# Designing a minibinder for an Acanthopleuribacteraceae carrier domain-containing protein

Target sequence: MRNVPELAALAERVEAIIRDNTDKDQSIPHNIPLIKEAGLDSLDMIETSFALEEFFGFQFSDQNAIESLADRLEEGMLIDETASLTPLGREMVQKRMPELAHVDLPDPLRMVELQQYYTVETFARLMREFYLAAPDTCPESGEAVVLDGFKIVTVESRRTVEVPTGDQLIEAWVTKTAEELKQRA

Starting binder sequence: NDFDLFLRYFKRAASYFLREVEEALLEFLENGGNGDDLEDLIEDLEERLADFVKAVERMAERMRRRADDDDDDDDDDDDVEFILRFLRAFRRR

Computed backbone of the complex, before any changes:
């Protein structure tokens, strides 16, 4: 059985990468908005995403999962005519990003503003999704897949194991969630 | 390859820029869209555009440095240098 890093360990690593990337000396609480409350700007967020991809070896999506879900659904279901999240849209944000339960999101919240509320835990949970999606055995060698620190490797040959991309993870989540919403109707 | 990586970074930076532009426009319209607010909006958008260009330049430069450290001697450096020249001409100095 493959181990997944503890969320707290992922959050500590994410925080360390952010602080190194932005030259911040002080610790960053893991549950506060990075842009709204920790002094990061959009350039910092872009650079952080690159640094995370480089360290963890994952490929992130450029798409937002909530917007991708909205595109799959009937117009107006998740995002209203004022570009704000509907009650269903806010429910989907809570489902996708439970770490934001600790954040005072405005009401209404414009979809384009959501990224201003991302936290260290947001990125830690994103990293964890890649680990959860990793195979239990390498499809090429048949070796068990294990963790070596934060690296996902084969147990004997210690080769890096291919994991789904962020685009693939979002597509899977969107497909499942859109079907669940259809069943509710 | 390095061009595909650059395109990914460009799209990511562009996505952030466009979200910032939309946010600024929606706030402007919500506040009534008067003439005094328009001048402030234009100045804010000009600053955001300059930041976007700078971000793309930094990404292209980082990728150029990685290509220099790689054992692969293909022409990826020429593609990145072309992009940098284009961005510099766009900024006009």
């Amino acid at each position: 059985m493959r181990n997944v890093p503890e969320l707290a360990a992922l959050a500590e690593r994410v925080e360390a990468i952010i602080r190194d990337n932005t030259d911040k000396d002080q610790s960053i609480p893991h549950n506060i908005p990075l842009i709204k409350e920790a002094g990061l700007d959009s350039l910092d967020m872009i650079e952080t995403s690159f640094a995370l991809e480089e360290f963890f070896g994952f490929q992130f999506s450029d798409q937002n999962a909530i917007e991708s879900l909205a595109d799959r659904l009937e117009e107006g279901m998740l995002i209203d005519e004022t570009a704000s999240l509907t009650p269903l849209g806010r429910e989907m944000v809570q489902k996708r990003m439970p770490e934001l339960a600790h954040v005072d999101l405005p009401d209404p919240l414009r979809m384009v503003e959501l990224q201003q509320y991302y936290t260290v835990e947001t990125f830690a949970r994103l990293m964890r999704e890649f680990y959860l999606a990793a195979p239990d055995t390498c499809p090429e060698s048949g070796e068990a897949v294990v963790l070596d620190g934060f690296k996902i490797v084969t147990v004997e040959s210690r080769r890096t194991v291919e994991v789904p991309t962020g685009d693939q993870l979002i597509e899977a989540w969107v497909t499942k969630t859109a079907e669940e919403l259809k069943q509710r109707a | 390859n390095d061009f595909d990586l650059f395109l990914r970074y460009f799209k990511r930076a562009a996505s952030y820029f466009l979200r910032e532009v939309e946010e600024a426009l929606l706030e402007f319209l919500e506040n009534g869209g008067n003439g005094d607010d328009l001048e402030d909006l234009i100045e804010d958008l000009e600053e955001r555009l300059a930041d976007f260009v700078k971000a793309v330049e930094r990404m292209a430069e980082r990728m150029r440095r990685r290509a220099d450290d790689d054992d692969d001697d293909d022409d990826d450096d020429d593609d990145v240098e072309f992009i940098l020249r284009f961005l510099r001409a766009f900024r006009r100095r």

All structures and binding effects described here are computed, and none has been checked by experiment.

## Contacts from the binder's first two helices

What does R12F/E22K do to the starting binder? Its Arg12 forms salt bridges with target Glu53 and Asp62 and a hydrogen bond with Ser49, while its Glu22 rests against target Val112.

Predicted affinity decreases sharply, and no reliable bound structure emerges. Phenylalanine cannot make arginine's polar bonds, but the charge reversal at position 22 could also be responsible.

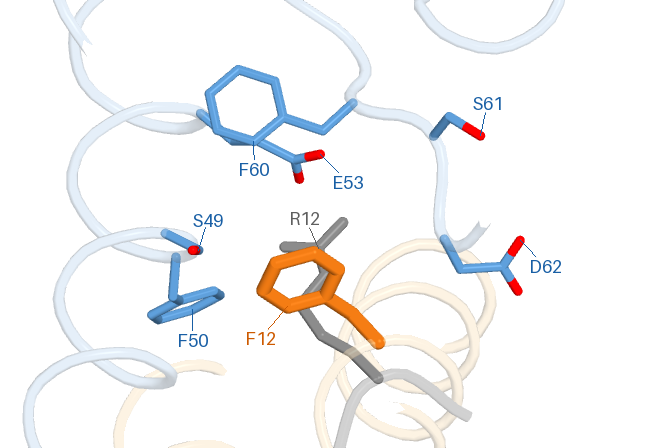
R12F near target Ser49, Glu53 and Asp62, with the old side chain gray, the new one orange and target residues blue. In every panel, a dashed line is a polar contact in that particular model; some don't hold up in repeat predictions, and the text doesn't count them.

How does E30W/R58M/M59Y compare? Binder Glu30 and Arg58 form salt bridges with target Arg110 and Glu47, respectively, and binder Met59 touches target Phe50.

Predicted binding is essentially unchanged, so the starting design remains the baseline. Binder Trp30 meets target Thr82, binder Met58 meets target Leu43, and binder Tyr59 finds no lasting partner. New contacts may offset the lost salt bridges.

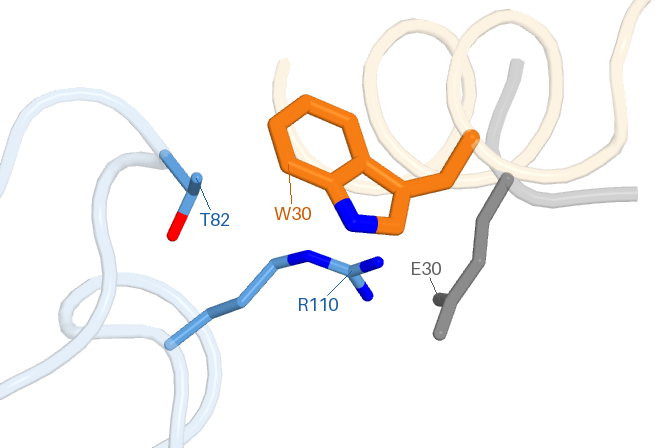
E30W with target Thr82 and Arg110.

What follows from R8Y/K11M? Binder Arg8 pairs with target Glu53 and lies against Gln59, while binder Lys11 grazes target Asp62.

This design is predicted to bind far worse, and its placement is uncertain. Removing two positive charges beside acidic target residues is a plausible cause.

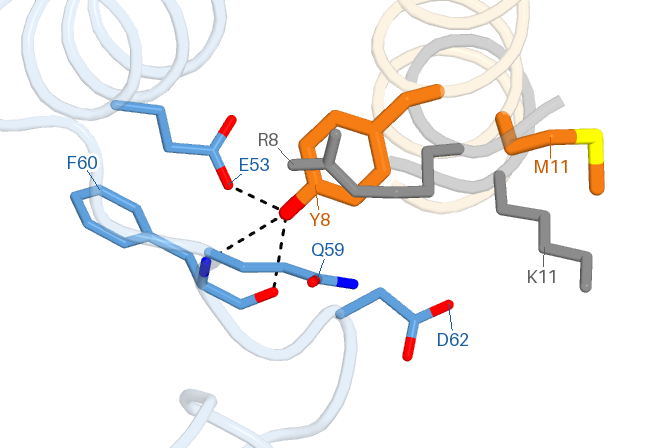
R8Y/K11M with target Glu53, Gln59 and Asp62.

## The middle and ends of helix 1

What is the effect of Y16W/E30D? Binder Tyr16 sits against target Ser42, Met45, Ile46 and Gln115, and binder Glu30 pairs with target Arg110.

Predicted affinity increases, making this the baseline. Binder Trp16 keeps the tyrosine's partners and adds target Ile35, while binder Asp30 preserves the salt bridge. The larger ring probably covers this mostly hydrophobic patch better, although neither replacement is tested alone.

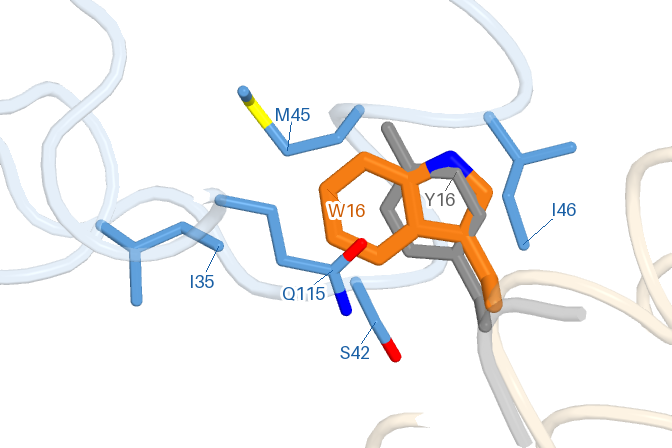
Y16W with target Ile35, Ser42, Met45, Ile46 and Gln115.

How does the binder respond to R8N/L26Q? Its Arg8 forms a salt bridge with target Glu53, and its Leu26 touches target Ala83 and Arg110.

Predicted binding is greatly reduced, with no dependable model of the complex. Asparagine is short and uncharged, and glutamine is more polar than leucine, so either contact could suffer.

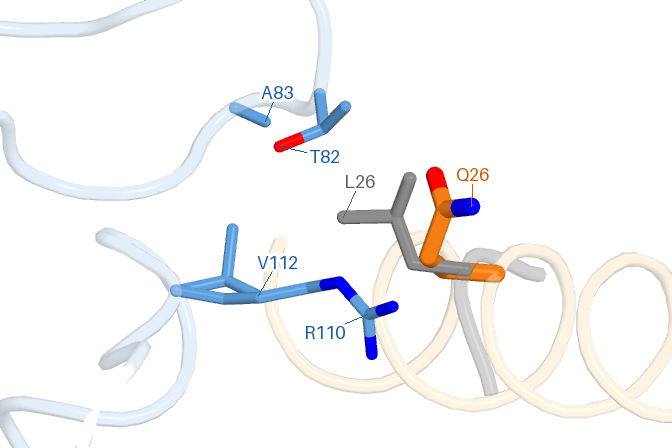
L26Q with target Ala83 and Arg110.

What happens with Y9R/E23K? Binder Tyr9 lies on target Ile46 and Phe50. Binder Glu23 hydrogen-bonds to target Gln116 but sits close to the similarly charged Glu113.

Predicted binding is improved, and both replacements enter the baseline. Binder Arg9 still touches target Phe50, bonds to its backbone and forms salt bridges with Glu53 and Glu54. Binder Lys23 rests against target Glu113 and Gln116. Both changes appear to suit the acidic surface.

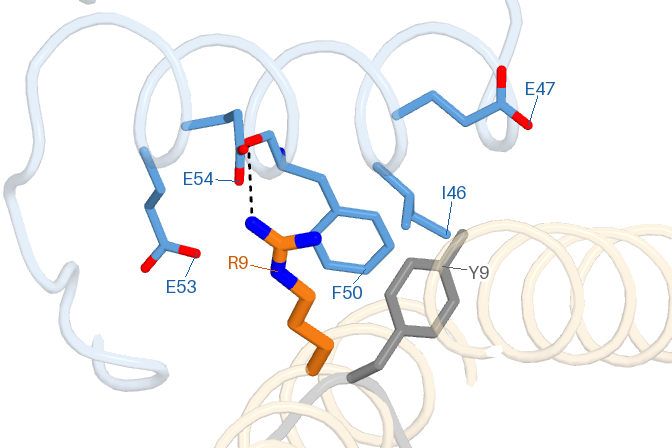
Y9R with target Phe50, Glu53 and Glu54.

Where does R8N/E20Q lead? Binder Arg8 now touches target Gln59, and binder Glu20 hydrogen-bonds to target Ser42 and Gln116.

Predicted affinity decreases steeply, leaving no trustworthy binding arrangement. Asparagine at position 8 has now accompanied two large losses, which makes it suspect, but glutamine may also accept hydrogen bonds less strongly than glutamate.

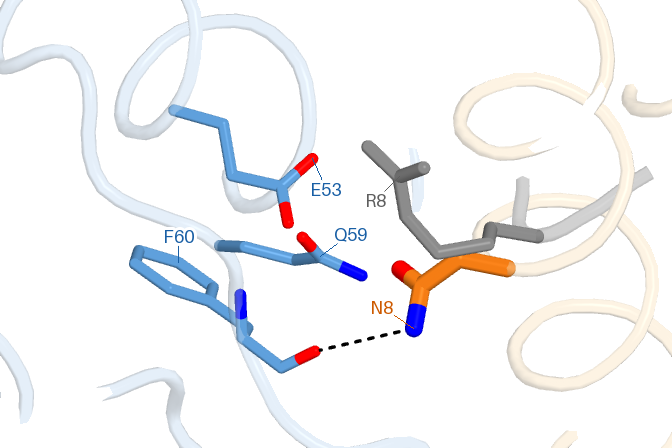
R8N with target Glu53, Gln59 and Phe60.

## The edge of helix 1 and the face of helix 2

What does E27Y/R62W change? Binder Glu27 lies near the negative charge of target Glu113, and binder Arg62 only brushes target Glu47.

The variant is predicted to bind worse. Binder Tyr27 hydrogen-bonds to target Glu113, but binder Trp62 has no stable contact, and binder Trp16 loses target Ile35 and Met45. Poorer central packing may outweigh the local gain.

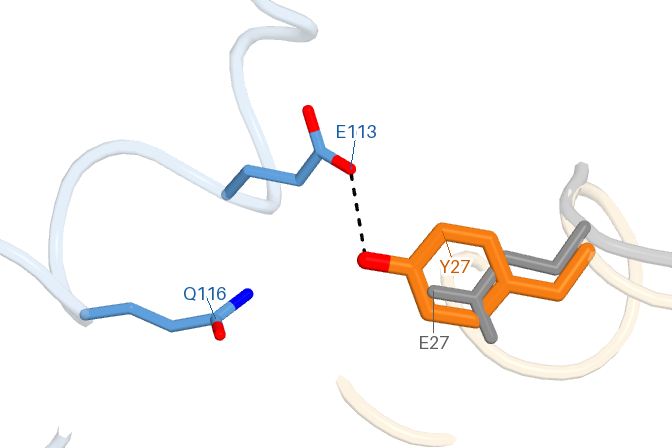
E27Y with target Glu113 and Gln116.

Does the single replacement K54I matter? Binder Lys54 leans on target Leu43.

Predicted binding is about the same, and the baseline keeps lysine. Isoleucine touches the same leucine, suggesting that lysine's hydrocarbon stem already serves this contact adequately.

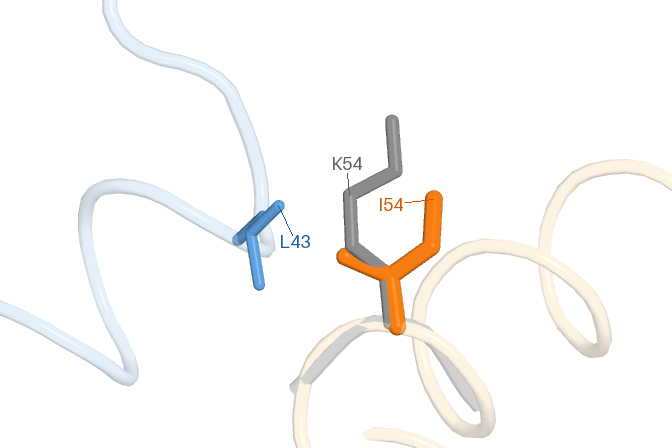
K54I with target Leu43.

## The target-facing side of helix 1

How does E20I/K23E fare? Binder Glu20 hydrogen-bonds to target Ser42 and Gln116, while binder Lys23 touches target Glu113 and Gln116.

Predicted binding is severely reduced, and the binder cannot be placed reliably. Isoleucine cannot make those hydrogen bonds, and glutamate likely restores repulsion from target Glu113. Earlier baselines tolerated binder Glu23, so that charge alone seems an incomplete explanation.

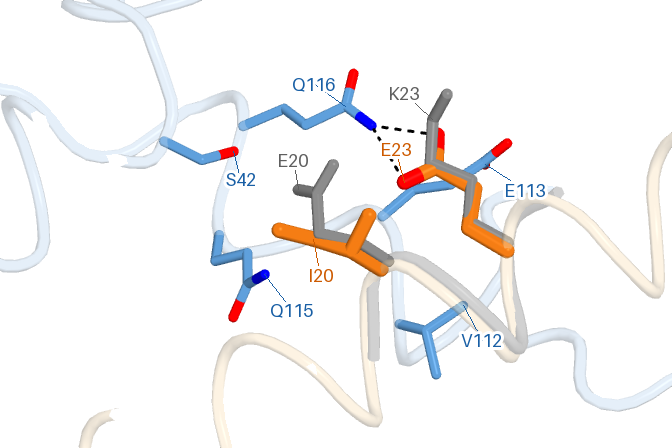
E20I/K23E with target Ser42, Glu113 and Gln116.

What comes of K11L/E22Q? Binder Lys11 contacts target Asp62, and binder Glu22 contacts target Val112.

Predicted affinity decreases. Binder Leu11 scarcely reaches target Asp62, while binder Gln22 retains target Val112. As with methionine earlier, losing the positive charge at position 11 may hurt, though both trials carry a second replacement.

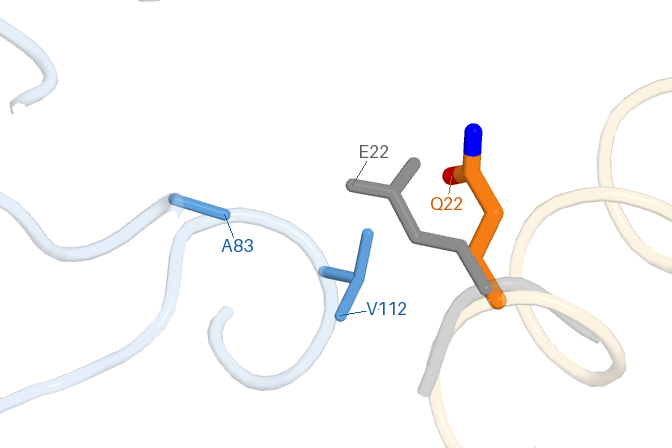
E22Q with target Ala83 and Val112.

What does R8H do by itself? In this baseline, binder Arg8 lies against target Gln59.

The design is predicted to bind better and becomes the baseline. Histidine keeps that contact and hydrogen-bonds to target Glu53 and the backbone of Phe60. Since histidine is often neutral, the position seems to reward well-placed hydrogen bonds more than charge, a fit that tyrosine and asparagine may miss.

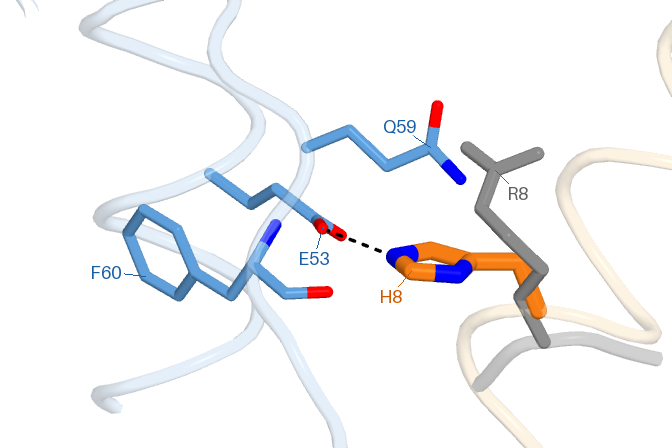
R8H with target Glu53, Gln59 and Phe60.

What about W16R/K23M? Binder Trp16 now touches target Ile35, Met45, Ile46, Gln115 and Tyr118, and binder Lys23 touches target Glu113 and Gln116.

Predicted binding is reduced. Binder Arg16 hydrogen-bonds to target Ser42 and Gln115 but loses Ile35 and Tyr118, whereas binder Met23 adds target Val112. The loss of the broad aromatic ring is the likelier cause.

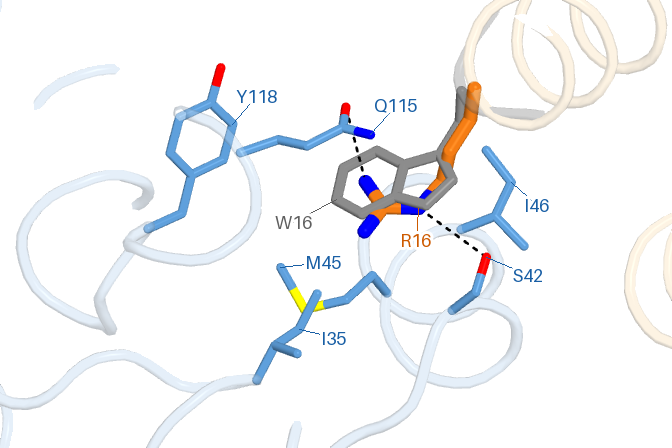
W16R with target Ile35, Ser42, Gln115 and Tyr118.

How does R12I/K23L affect the interface? Binder Arg12 bonds to target Ser49 and Glu53 and touches Phe60, Ser61 and Asp62. Binder Lys23 still meets target Glu113 and Gln116.

Predicted affinity increases, and the pair is carried forward. Binder Ile12 nestles against target Phe50 and Asp62, binder Leu23 adds target Arg110, and binder Ser15 gains a bond to the backbone of target Asp62. Neither positive charge is therefore essential in this model. Compact isoleucine may fit where phenylalanine did not, although the accompanying replacements differ.

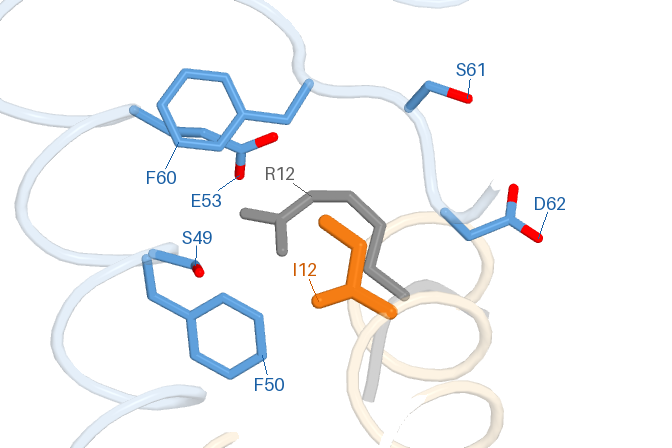
R12I with target Ser49, Phe50, Glu53 and Asp62.

## Around target Ser42 and Leu43

What results from D51N/M59A/D79E? Binder Asp51 touches target Leu43 near the negatively charged Asp41. Binder Met59 contacts target Phe50, and binder Asp79, in helix 3, has no consistent partner.

Predicted binding is improved, giving a new baseline. Binder Asn51 and Ala59 retain the packing, binder Glu79 stays out of contact, and binder Arg62 gains target Phe50 and a salt bridge to Glu54. Reduced repulsion and extra room for that arginine are both plausible, but the trial cannot separate them.

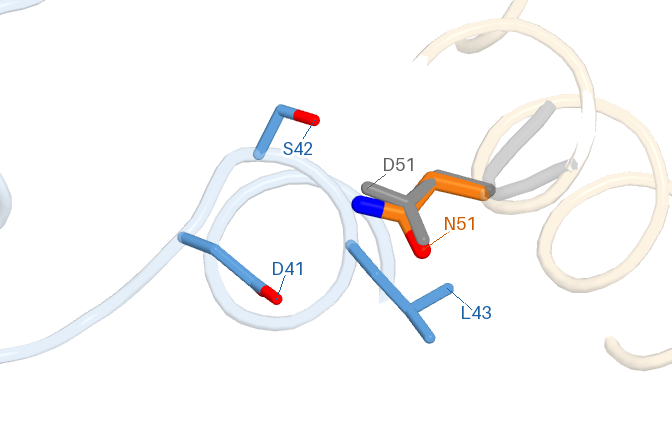
D51N with target Asp41, Ser42 and Leu43.

What is the effect of E20M alone? Binder Glu20 hydrogen-bonds to target Ser42.

This variant is predicted to bind worse. Methionine touches the serine without that bond, and a new bond from binder Asn51 to the same serine apparently does not compensate. Together with the glutamine and isoleucine trials, this suggests a preference for glutamate's strong hydrogen-bond acceptor.

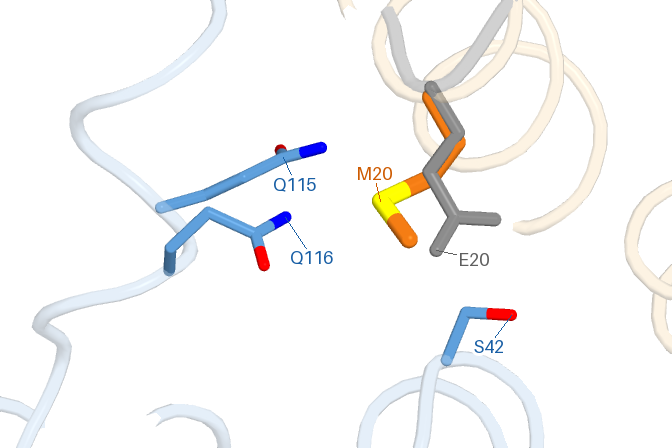
E20M with target Ser42, Gln115 and Gln116.

## The whole interface

The best design carries R8H/Y9R/R12I/Y16W/K23L/E30D/D51N/M59A/D79E. It is predicted to bind far better than the starting binder, with a confidently modeled interface.

Final binder sequence: NDFDLFLHRFKIAASWFLREVELALLEFLDNGGNGDDLEDLIEDLEERLANFVKAVERAAERMRRRADDDDDDDDDDDEVEFILRFLRAFRRR

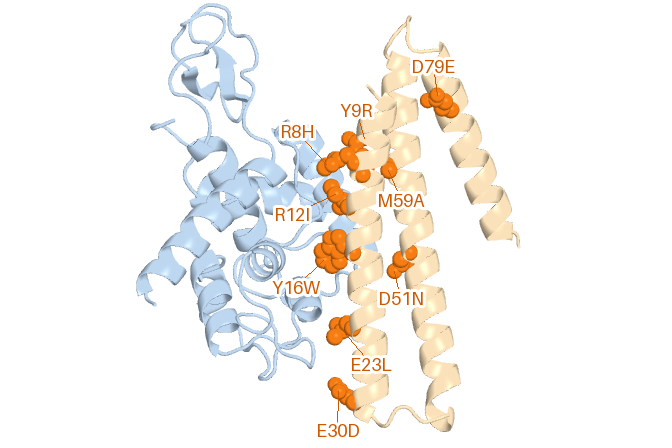
The final complex, with the target pale blue, the binder pale orange and side chains that differ from the start as orange spheres.

The predictions favor a large aromatic at binder position 16, covering target Ile35, Met45, Ile46 and Tyr118. They also favor branched hydrophobic side chains at binder positions 12 and 23, against target Phe50 and the Arg110–Gln116 stretch, respectively.

The best-supported polar choices, each tested alone, are binder His8 bonding to target Glu53 and binder Glu20 bonding to target Ser42. Positive side chains at binder positions 9, 11, 19, 58 and 62 meet the target's acidic residues, while binder Asp30 pairs with target Arg110. In helix 2, the favored design has neutral Asn51 beside target Leu43 and small Ala59 against target Phe50.

The models argue against replacing binder Glu20. Less certainly, because these replacements came in combinations, they discourage tyrosine or asparagine at binder position 8, phenylalanine at 12, arginine at 16, hydrophobic residues at 11, and acids at 23 or 51 that face the target's own negative charges.